Client: The target is acylphosphatase from Archaeoglobus fulgidus: MIALEIYVSGNVQGVGFRYFTRRVARELGIKGYVKNLPDGRVYIYAVGEELTLDKFLSAVKSGPPLATVRGVEVKKAEIENYESFEVAY

The starting antibody Fv, numbered sequentially along each chain, is: VH: EVQLVQSGAEVKKPGSSVKVSCKASGYIFTNVIDSWVRQAPGQGLEWMGVINSLNRKINYAQKFQGRVTITADESTSTAYMELSSLRSEDTAVYYCAREYAGSEPYEDYWGQGTLVTVSS VL: NFMLTQPHSVSESPGKTVTISCTRSSGSIDFTYVQWYQQRPGSAPTTVIYEDNERPSGVPDRFSGSIDSSSNSASLTISGLKTEDEADYYCQSDDDLTDELVFGGGTKLTVL

Backbone model:
Amino acid sequence: MIALEIYVSGNVQGVGFRYFTRRVARELGIKGYVKNLPDGRVYIYAVGEELTLDKFLSAVKSGPPLATVRGVEVKKAEIENYESFEVAY
Amino acid sequence: EVQLVQSGAEVKKPGSSVKVSCKASGYIFTNVIDSWVRQAPGQGLEWMGVINSLNRKINYAQKFQGRVTITADESTSTAYMELSSLRSEDTAVYYCAREYAGSEPYEDYWGQGTLVTVSS
Amino acid sequence: NFMLTQPHSVSESPGKTVTISCTRSSGSIDFTYVQWYQQRPGSAPTTVIYEDNERPSGVPDRFSGSIDSSSNSASLTISGLKTEDEADYYCQSDDDLTDELVFGGGTKLTVL
């Protein structure tokens, strides 16, 4: 189990990105949350097994159909307990 | 069993403020999303704002920005909504609604509503 | 923000099927989930559909939700209508940019 902070840049707000992310995370059993940042990026906190997080990152990099993902920055983070994966504000 | 119990009906004068409480029975205030929704007589539902306990952020509907304050007291499992500078068009039933984030099965609850009447 | 447009009223006989539409004015209906609420006279709303097509525990399977991307709309379908289904019904979705919740104008269902 590891935790990641993920920053997604591009045309990623107002295109259903957060709800797409929640669906993918729940299908994979990833815990954490996703939110929009004031600078136009999407922030994701994700906890899961490394191989599962690799699949999750691949989906995030593709994004939902109307998003354009131009960049993804990933940092290791401290593990915090979450019961599920949610859209946050 | 979870219940949301709101404070009683109020009659207010224009220009005053009202503070409505919403207390959850049997729950501590964690991992929940609390929304405030109002309904003028004979009208539809209107969202006012939300507090998200996951990140403790508050988001207000633009229409109410500057007049509404939403707060929560975790020690008493009580949420509050205060609306200031009241006008006659603020006459409505005010509801609190609570969603438990990520619950399986999905769980949400609505308070019984609080009638606020604004008249001179 | 966008608007969610519902018919003002619909009616149908017991045992029949009714569909209530909810059309989004701008942005895609697919951007966020759609919820449906039932409100009986004098009562608080209750959720009958969440996440487009899911039913909370205790909601009968004759309630169903669907999305039609081509018309940019959501629908609530109630089959096997009962007199107890007589209520106001509201759709609700989120603005994925502003995080504001938007309700439809509501539909009064009469069961004749």

Consultant: Nothing here is measured; structures and outcomes alike are computed predictions.

Client: Should heavy p.Val50Leu/light p.Asp96Asn be avoided?

Consultant: Yes, predicted binding drops. In the starting design, heavy Val50 rests against target Tyr89. Light Asp96, in CDR-L3, hydrogen-bonds to the backbone of the target loop Gly14, Val15 and Gly16 and forms a salt bridge with target Arg18. Leucine adds bulk and asparagine removes a charge, but the candidate has no reliable pose, and either substitution could be responsible.

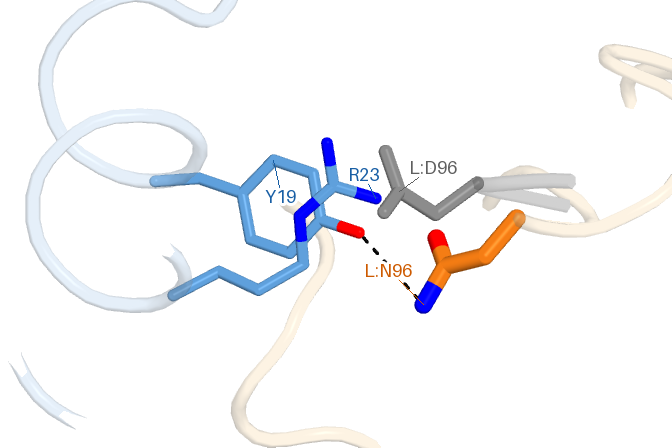
Light p.Asp96Asn, with the old binder overlaid on the new pose, shows the old side chain in gray, the new in orange, and target Tyr19 and Arg23 in blue. Throughout, dashed lines are the polar contacts of just the one model drawn; the text goes by what most predictions agree on, which may be fewer bonds.

Client: I'm tempted to drop light p.Phe31Ser from the panel. Would I miss a better binder?

Consultant: No, drop it; modelled binding declines. Light Phe31, in CDR-L1, covers target Gly14, Val15, Gly16 and Leu66. With serine, the antibody's placement becomes uncertain, probably because a small polar group cannot replace the ring's broad nonpolar surface.

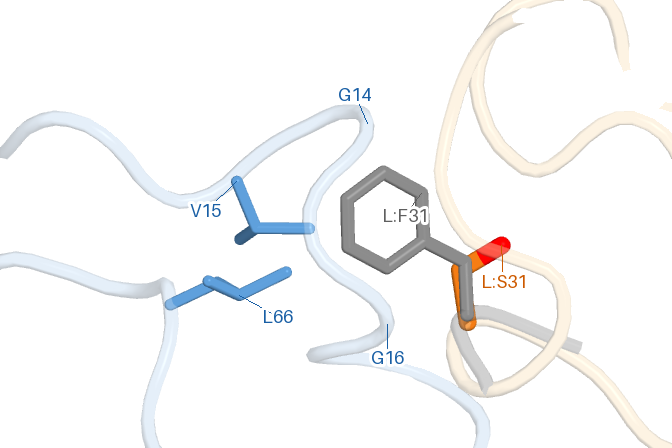
Light p.Phe31Ser is shown with target Gly14, Val15, Gly16 and Leu66.

Client: If light p.Asp94Arg were made, would binding suffer?

Consultant: No, it is predicted to improve greatly, and this candidate becomes the incumbent, the design that further substitutions build on. Aspartate at this CDR-L3 position hydrogen-bonds to target Tyr19. Arginine keeps that partner and also bonds to and lies against target Tyr89, so its length seems to let it bridge both tyrosines. Elsewhere, light Tyr33 gains contact with target Arg22, and the light Asp30 backbone with target Arg23, while heavy Val50, Leu54 and Ala101 lose some packing.

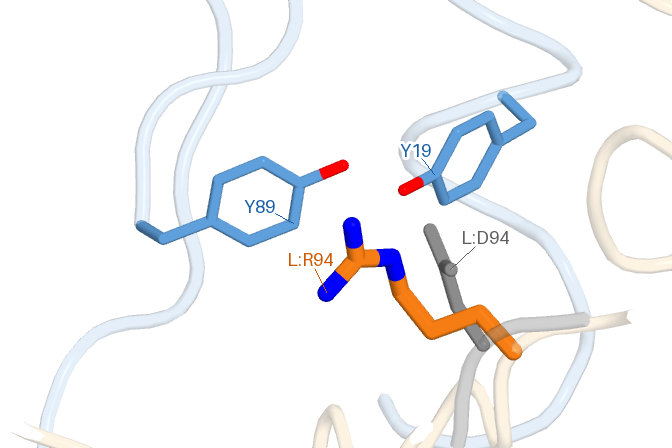
Light p.Asp94Arg is shown with target Tyr19 and Tyr89.

Client: Would swapping the incumbent for the light p.Thr32Ser candidate improve our hit?

Consultant: No, the prediction is a setback. Light Thr32, in CDR-L1, sits against Tyr19 on a target helix, whereas serine only grazes it. The hydroxyl survives, so the missing methyl group is the likely cause.

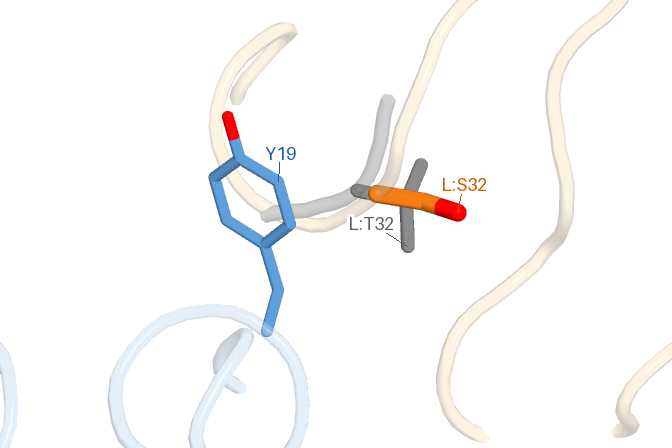
Light p.Thr32Ser is shown with target Tyr19.

Client: Should light p.Tyr33Val/p.Asp96Glu be avoided?

Consultant: Yes, computed binding drops sharply. Light Tyr33 lies across target Tyr19, Arg22 and Arg23 and hydrogen-bonds to that Arg22. Valine has neither its ring nor its hydroxyl. Glutamate keeps the charge of light Asp96 but may overshoot the target loop. No dependable pose emerges, and the two effects cannot be separated.

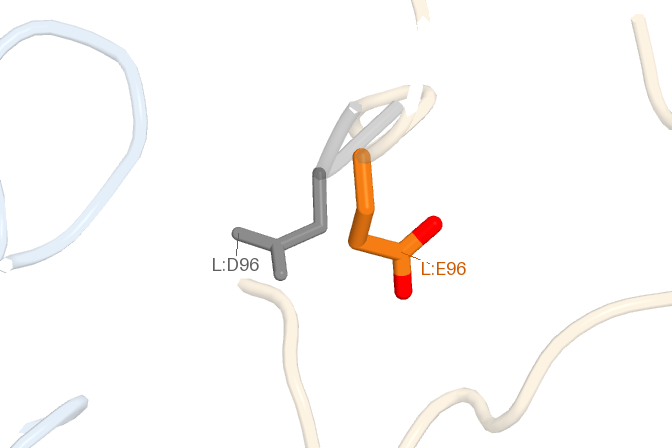
Light p.Asp96Glu is shown with the old binder overlaid on the new pose and no target residue near enough to draw.

Client: Would dropping heavy p.Asn55Phe from the panel mean missing a better binder?

Consultant: Yes, keep it; it is expected to bind better and becomes the incumbent. Heavy Asn55, in CDR-H2, has no consistent partner, while phenylalanine settles against target Tyr33 and Ala88. That added nonpolar contact apparently outweighs losing the bond between light Asp30 and target Arg23.

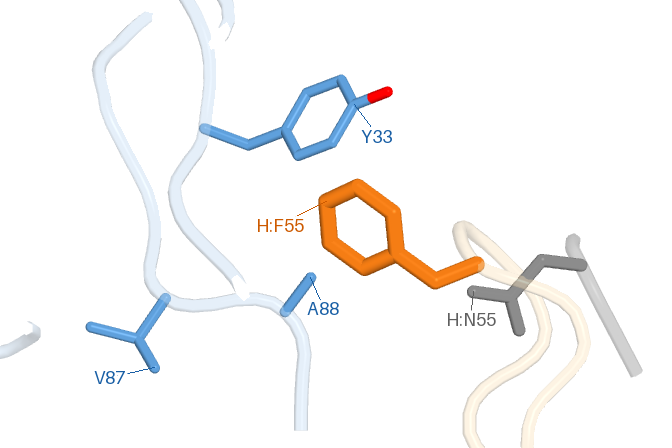
Heavy p.Asn55Phe is shown with target Tyr33, Val87 and Ala88, the old binder overlaid on the new pose.

Client: If light p.Glu51Trp were made, would binding suffer?

Consultant: Yes, predicted binding suffers. Light Glu51, in CDR-L2, forms a salt bridge with target Arg22. Tryptophan instead leans on target Arg22 and Arg26, and the light Asp30 bond to target Arg23 returns. This arginine-rich helix seems to favor an opposite charge over a large neutral ring.

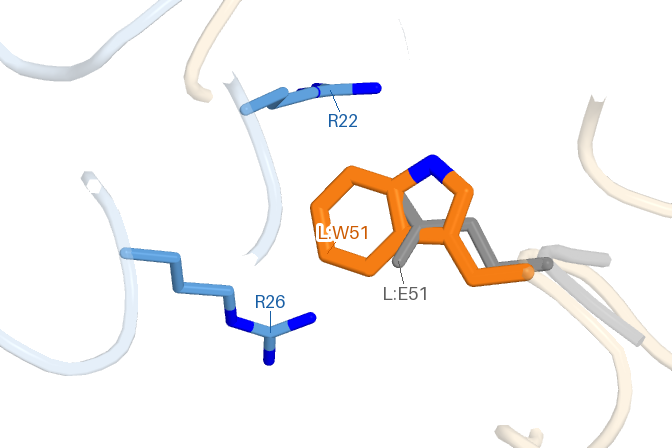
Light p.Glu51Trp is shown with target Arg22 and Arg26.

Client: Would replacing the incumbent with the light p.Asp96Ala candidate improve our hit?

Consultant: No, it is a large predicted setback, with no trustworthy pose. Alanine lacks the carboxylate that can accept hydrogen bonds from the target's Gly14 to Gly16 backbone and pair with its Arg18. Because this substitution comes alone, it points to light Asp96 as an anchor.

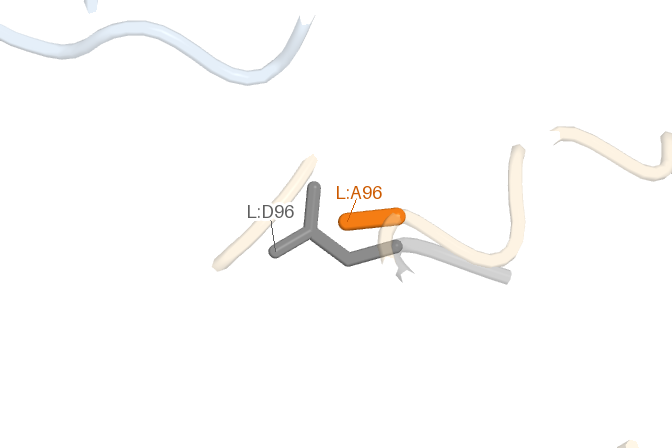
Light p.Asp96Ala is shown with the old binder overlaid on the new pose and no target residue in drawing range.

Client: Should we avoid light p.Asp99Gly?

Consultant: Yes, modelled binding falls steeply, and the pose is unresolved. Light Asp99, in CDR-L3, also forms a salt bridge with target Arg18 and touches target Tyr89. Glycine removes the side chain and may loosen the loop that carries light Arg94 and Asp96.

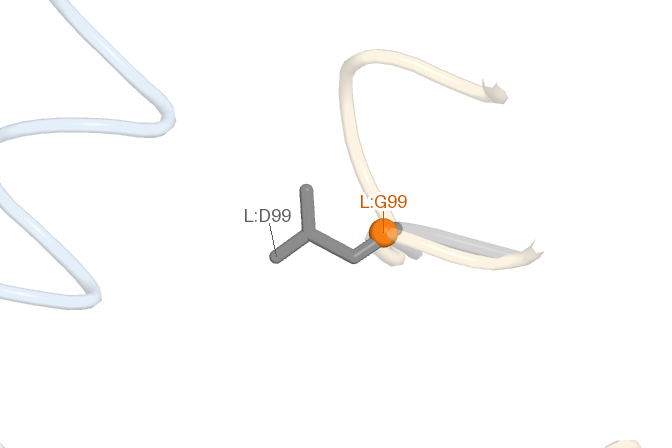
Light p.Asp99Gly is shown with the old binder overlaid on the new pose and no target residue close enough to include.

Client: I'm tempted to leave out light p.Asp96His. Would I miss a better binder?

Consultant: No, leave it out; expected binding declines severely, with no convincing placement. Histidine can form hydrogen bonds, but it is bulkier than aspartate and lacks its negative charge. Polarity alone appears insufficient for the target's loop and Arg18.

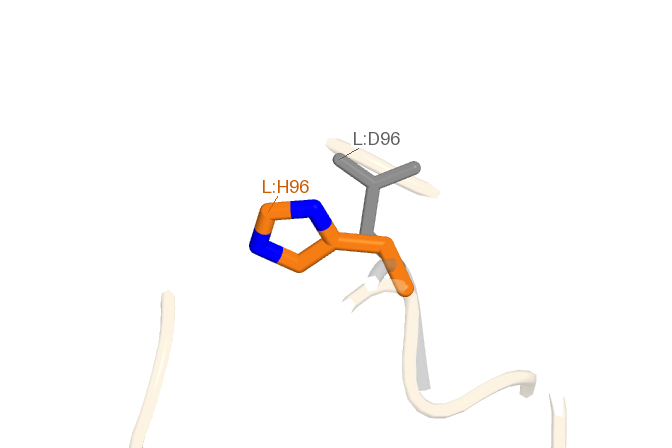
Light p.Asp96His is shown with the old binder overlaid on the new pose and no target residue near enough to draw.

Client: If heavy p.Phe55Val/light p.Asp96Ile were made, would binding suffer?

Consultant: Yes, it is predicted to suffer badly, and no reliable pose remains. Valine removes the ring that meets target Tyr33 and Ala88, while isoleucine's side chain offers neither hydrogen bonds to the target loop nor a charge for target Arg18. Both could contribute.

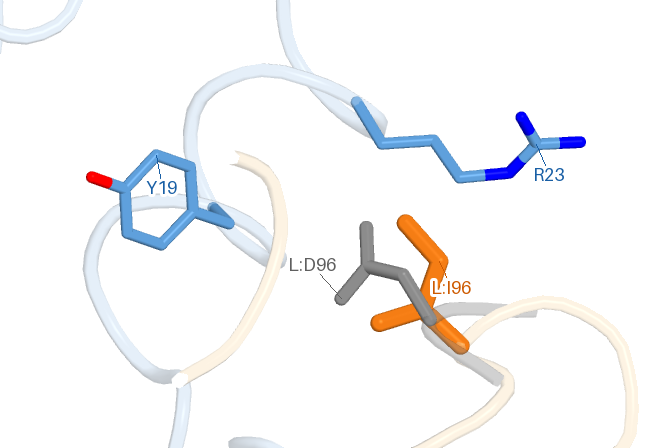
Light p.Asp96Ile is shown with target Tyr19 and Arg23, the old binder overlaid on the new pose.

Client: Would swapping the incumbent for the heavy p.Lys57Thr/p.Pro105Glu candidate improve our hit?

Consultant: Yes, it is a predicted improvement, and both substitutions join the incumbent. Heavy Lys57, in CDR-H2, rests on target Tyr89; threonine keeps that contact and adds a hydrogen bond to its backbone. Heavy position 105, in CDR-H3, has no lasting target contact before or after, although neighboring heavy Glu104 switches its salt bridge from target Arg26 to Lys31. Neither substitution can be credited alone.

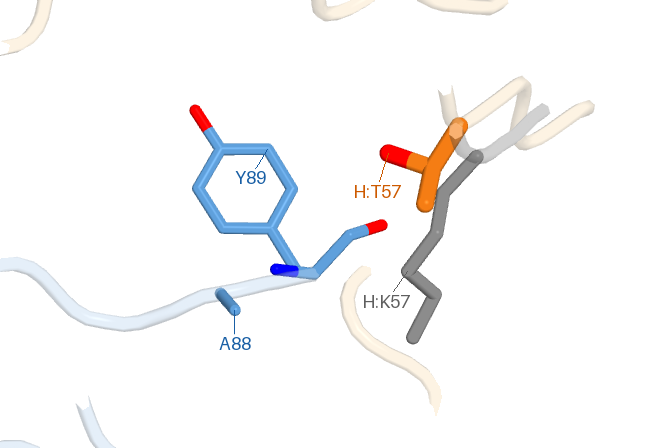
Heavy p.Lys57Thr is shown with target Ala88 and Tyr89.

Client: Should heavy p.Asn59Tyr/light p.Thr32Val be avoided?

Consultant: Yes, computed binding drops a long way. Heavy Asn59, in CDR-H2, hydrogen-bonds to the backbone of target Tyr89, whereas tyrosine only presses against that residue. Light Val32 still meets target Tyr19. Target Gly14 gains packing from light Phe31 but loses its bond to light Asp96. The lost hydrogen bonds may explain the drop, though each substitution's share is unknown.

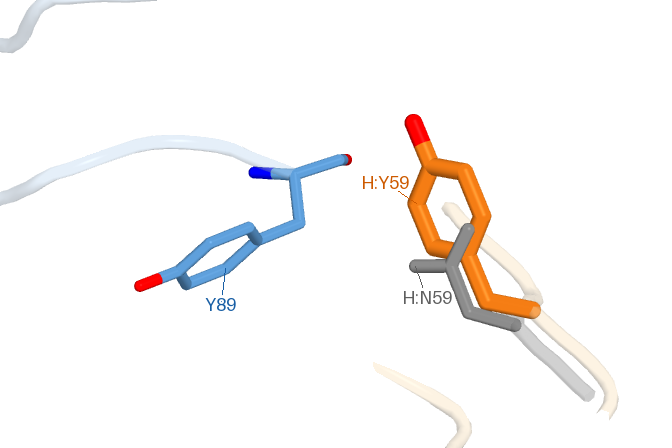
Heavy p.Asn59Tyr is shown with target Tyr89.

Client: Would omitting heavy p.Ser103Arg mean missing a better binder?

Consultant: No, it is predicted to bind about the same, so the incumbent stays. Heavy Ser103, in CDR-H3, only brushes target Glu83, Ser84 and Glu86. Arginine does likewise and also skims target Arg26, forming no steady salt bridge despite the nearby glutamates.

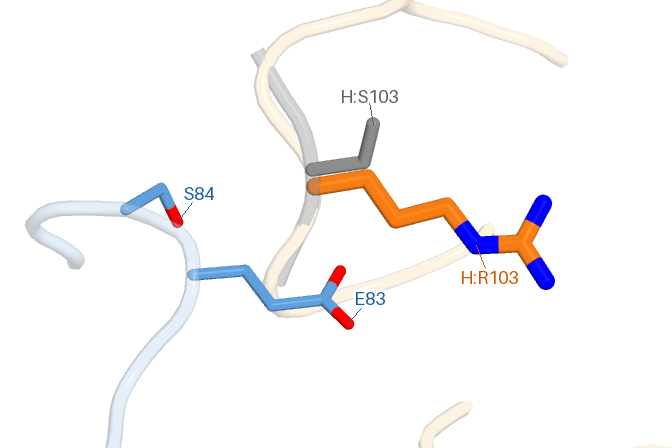
Heavy p.Ser103Arg is shown with target Glu83 and Ser84.

Client: If heavy p.Ile33Ala were made, would binding suffer?

Consultant: No, modelled binding holds steady, and the incumbent is unchanged. Heavy Ile33, in CDR-H1, has only a glancing contact with target Tyr89, which alanine gives up. The heavy Thr57 bond to target Tyr89 and light Leu97's packing against target Gln13 also disappear; the contacts don't explain why this costs so little.

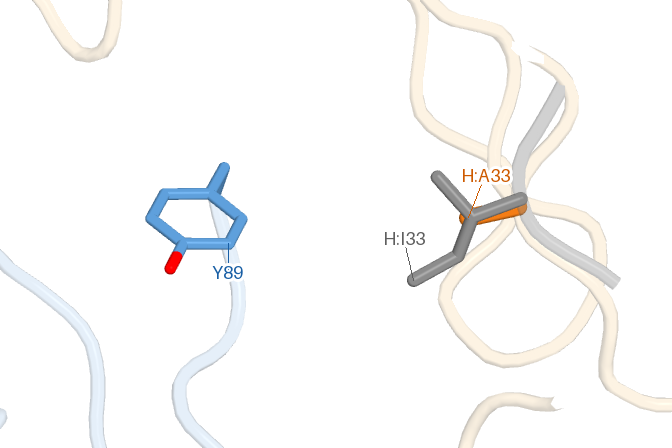
Heavy p.Ile33Ala is shown with target Tyr89.

Client: Would exchanging the incumbent for the heavy p.Phe55Leu candidate improve our hit?

Consultant: No, the prediction is a major setback. In the incumbent, heavy Phe55 contacts target Tyr33, Glu86 and Ala88. Leucine misses target Glu86, which also loses its hydrogen bond to the heavy Gly102 backbone. The ring's reach and flat shape seem to matter beyond simple hydrophobicity.

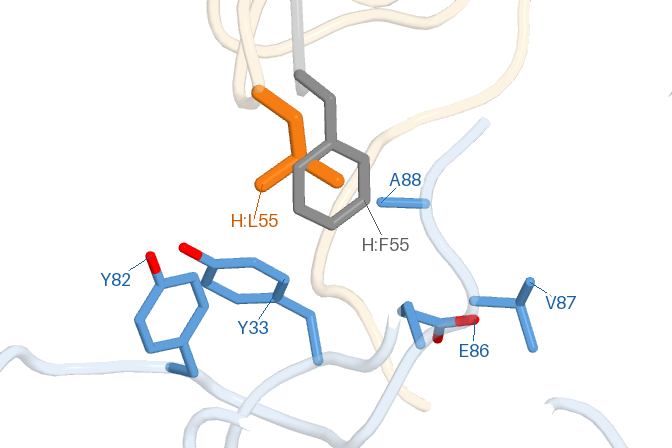
Heavy p.Phe55Leu is shown with target Tyr33, Tyr82, Glu86, Val87 and Ala88.

Client: Should heavy p.Thr57Ile/light p.Asp96Thr be avoided?

Consultant: Yes, expected binding plunges, and the pose is uncertain. Isoleucine lacks the hydroxyl that presumably links heavy Thr57 to the target Tyr89 backbone, and light Thr96 has no charge to pair with target Arg18. This fits the other light Asp96 replacements, although the heavy substitution may contribute.

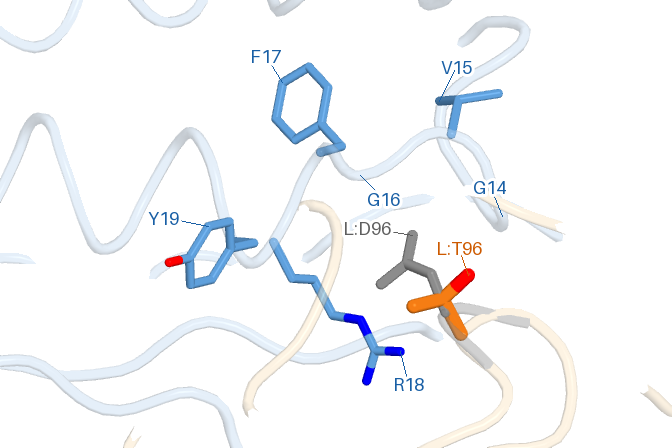
Light p.Asp96Thr is shown with target Gly14, Val15, Gly16, Phe17, Arg18 and Tyr19.

Client: Which design ranks highest overall?

Consultant: The incumbent carrying heavy p.Asn55Phe/p.Lys57Thr/p.Pro105Glu and light p.Asp94Arg. It is predicted to bind far better than the start, with a confidently modelled interface. Its sequence is: VH: EVQLVQSGAEVKKPGSSVKVSCKASGYIFTNVIDSWVRQAPGQGLEWMGVINSLFRTINYAQKFQGRVTITADESTSTAYMELSSLRSEDTAVYYCAREYAGSEEYEDYWGQGTLVTVSS VL: NFMLTQPHSVSESPGKTVTISCTRSSGSIDFTYVQWYQQRPGSAPTTVIYEDNERPSGVPDRFSGSIDSSSNSASLTISGLKTEDEADYYCQSRDDLTDELVFGGGTKLTVL

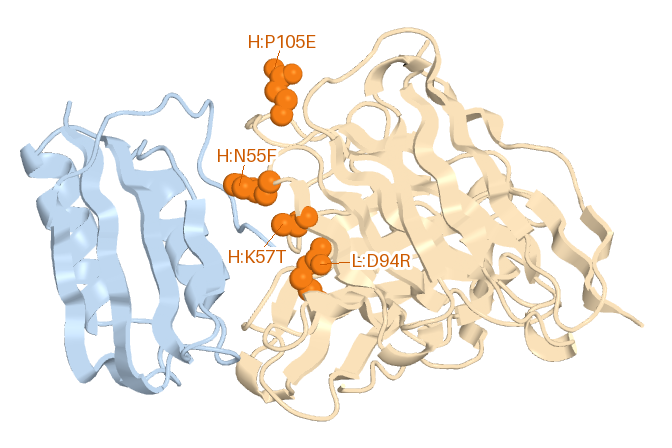
The final complex shows the target in pale blue, the binder in pale orange, and side chains differing from the start as orange spheres.

Client: What does this target want from a binder?

Consultant: The predictions favor acidic side chains facing its helical arginines: light Asp96 and Asp99 at target Arg18, and light Glu51 at target Arg22 and Arg26. Light Asp96 also grips the target's Gly14 to Gly16 backbone, and every candidate replacing it ranks lower.

They favor aromatic rings at light Phe31 over that loop, light Tyr33 along the helix, and heavy Phe55 against target Tyr33, Glu86 and Ala88. A long hydrogen-bond donor, light Arg94, bridges target Tyr19 and Tyr89, while light Thr32 packs against the former. Compact polar residues, heavy Thr57 and Asn59, appear to suit the target Tyr89 backbone, though that evidence comes from paired substitutions.

Heavy positions 33 and 103 each tolerate the one alternative tried. The changes to avoid, on these predictions, are neutralizing the light-chain acids, trimming light Thr32 to serine, and replacing those rings with smaller side chains.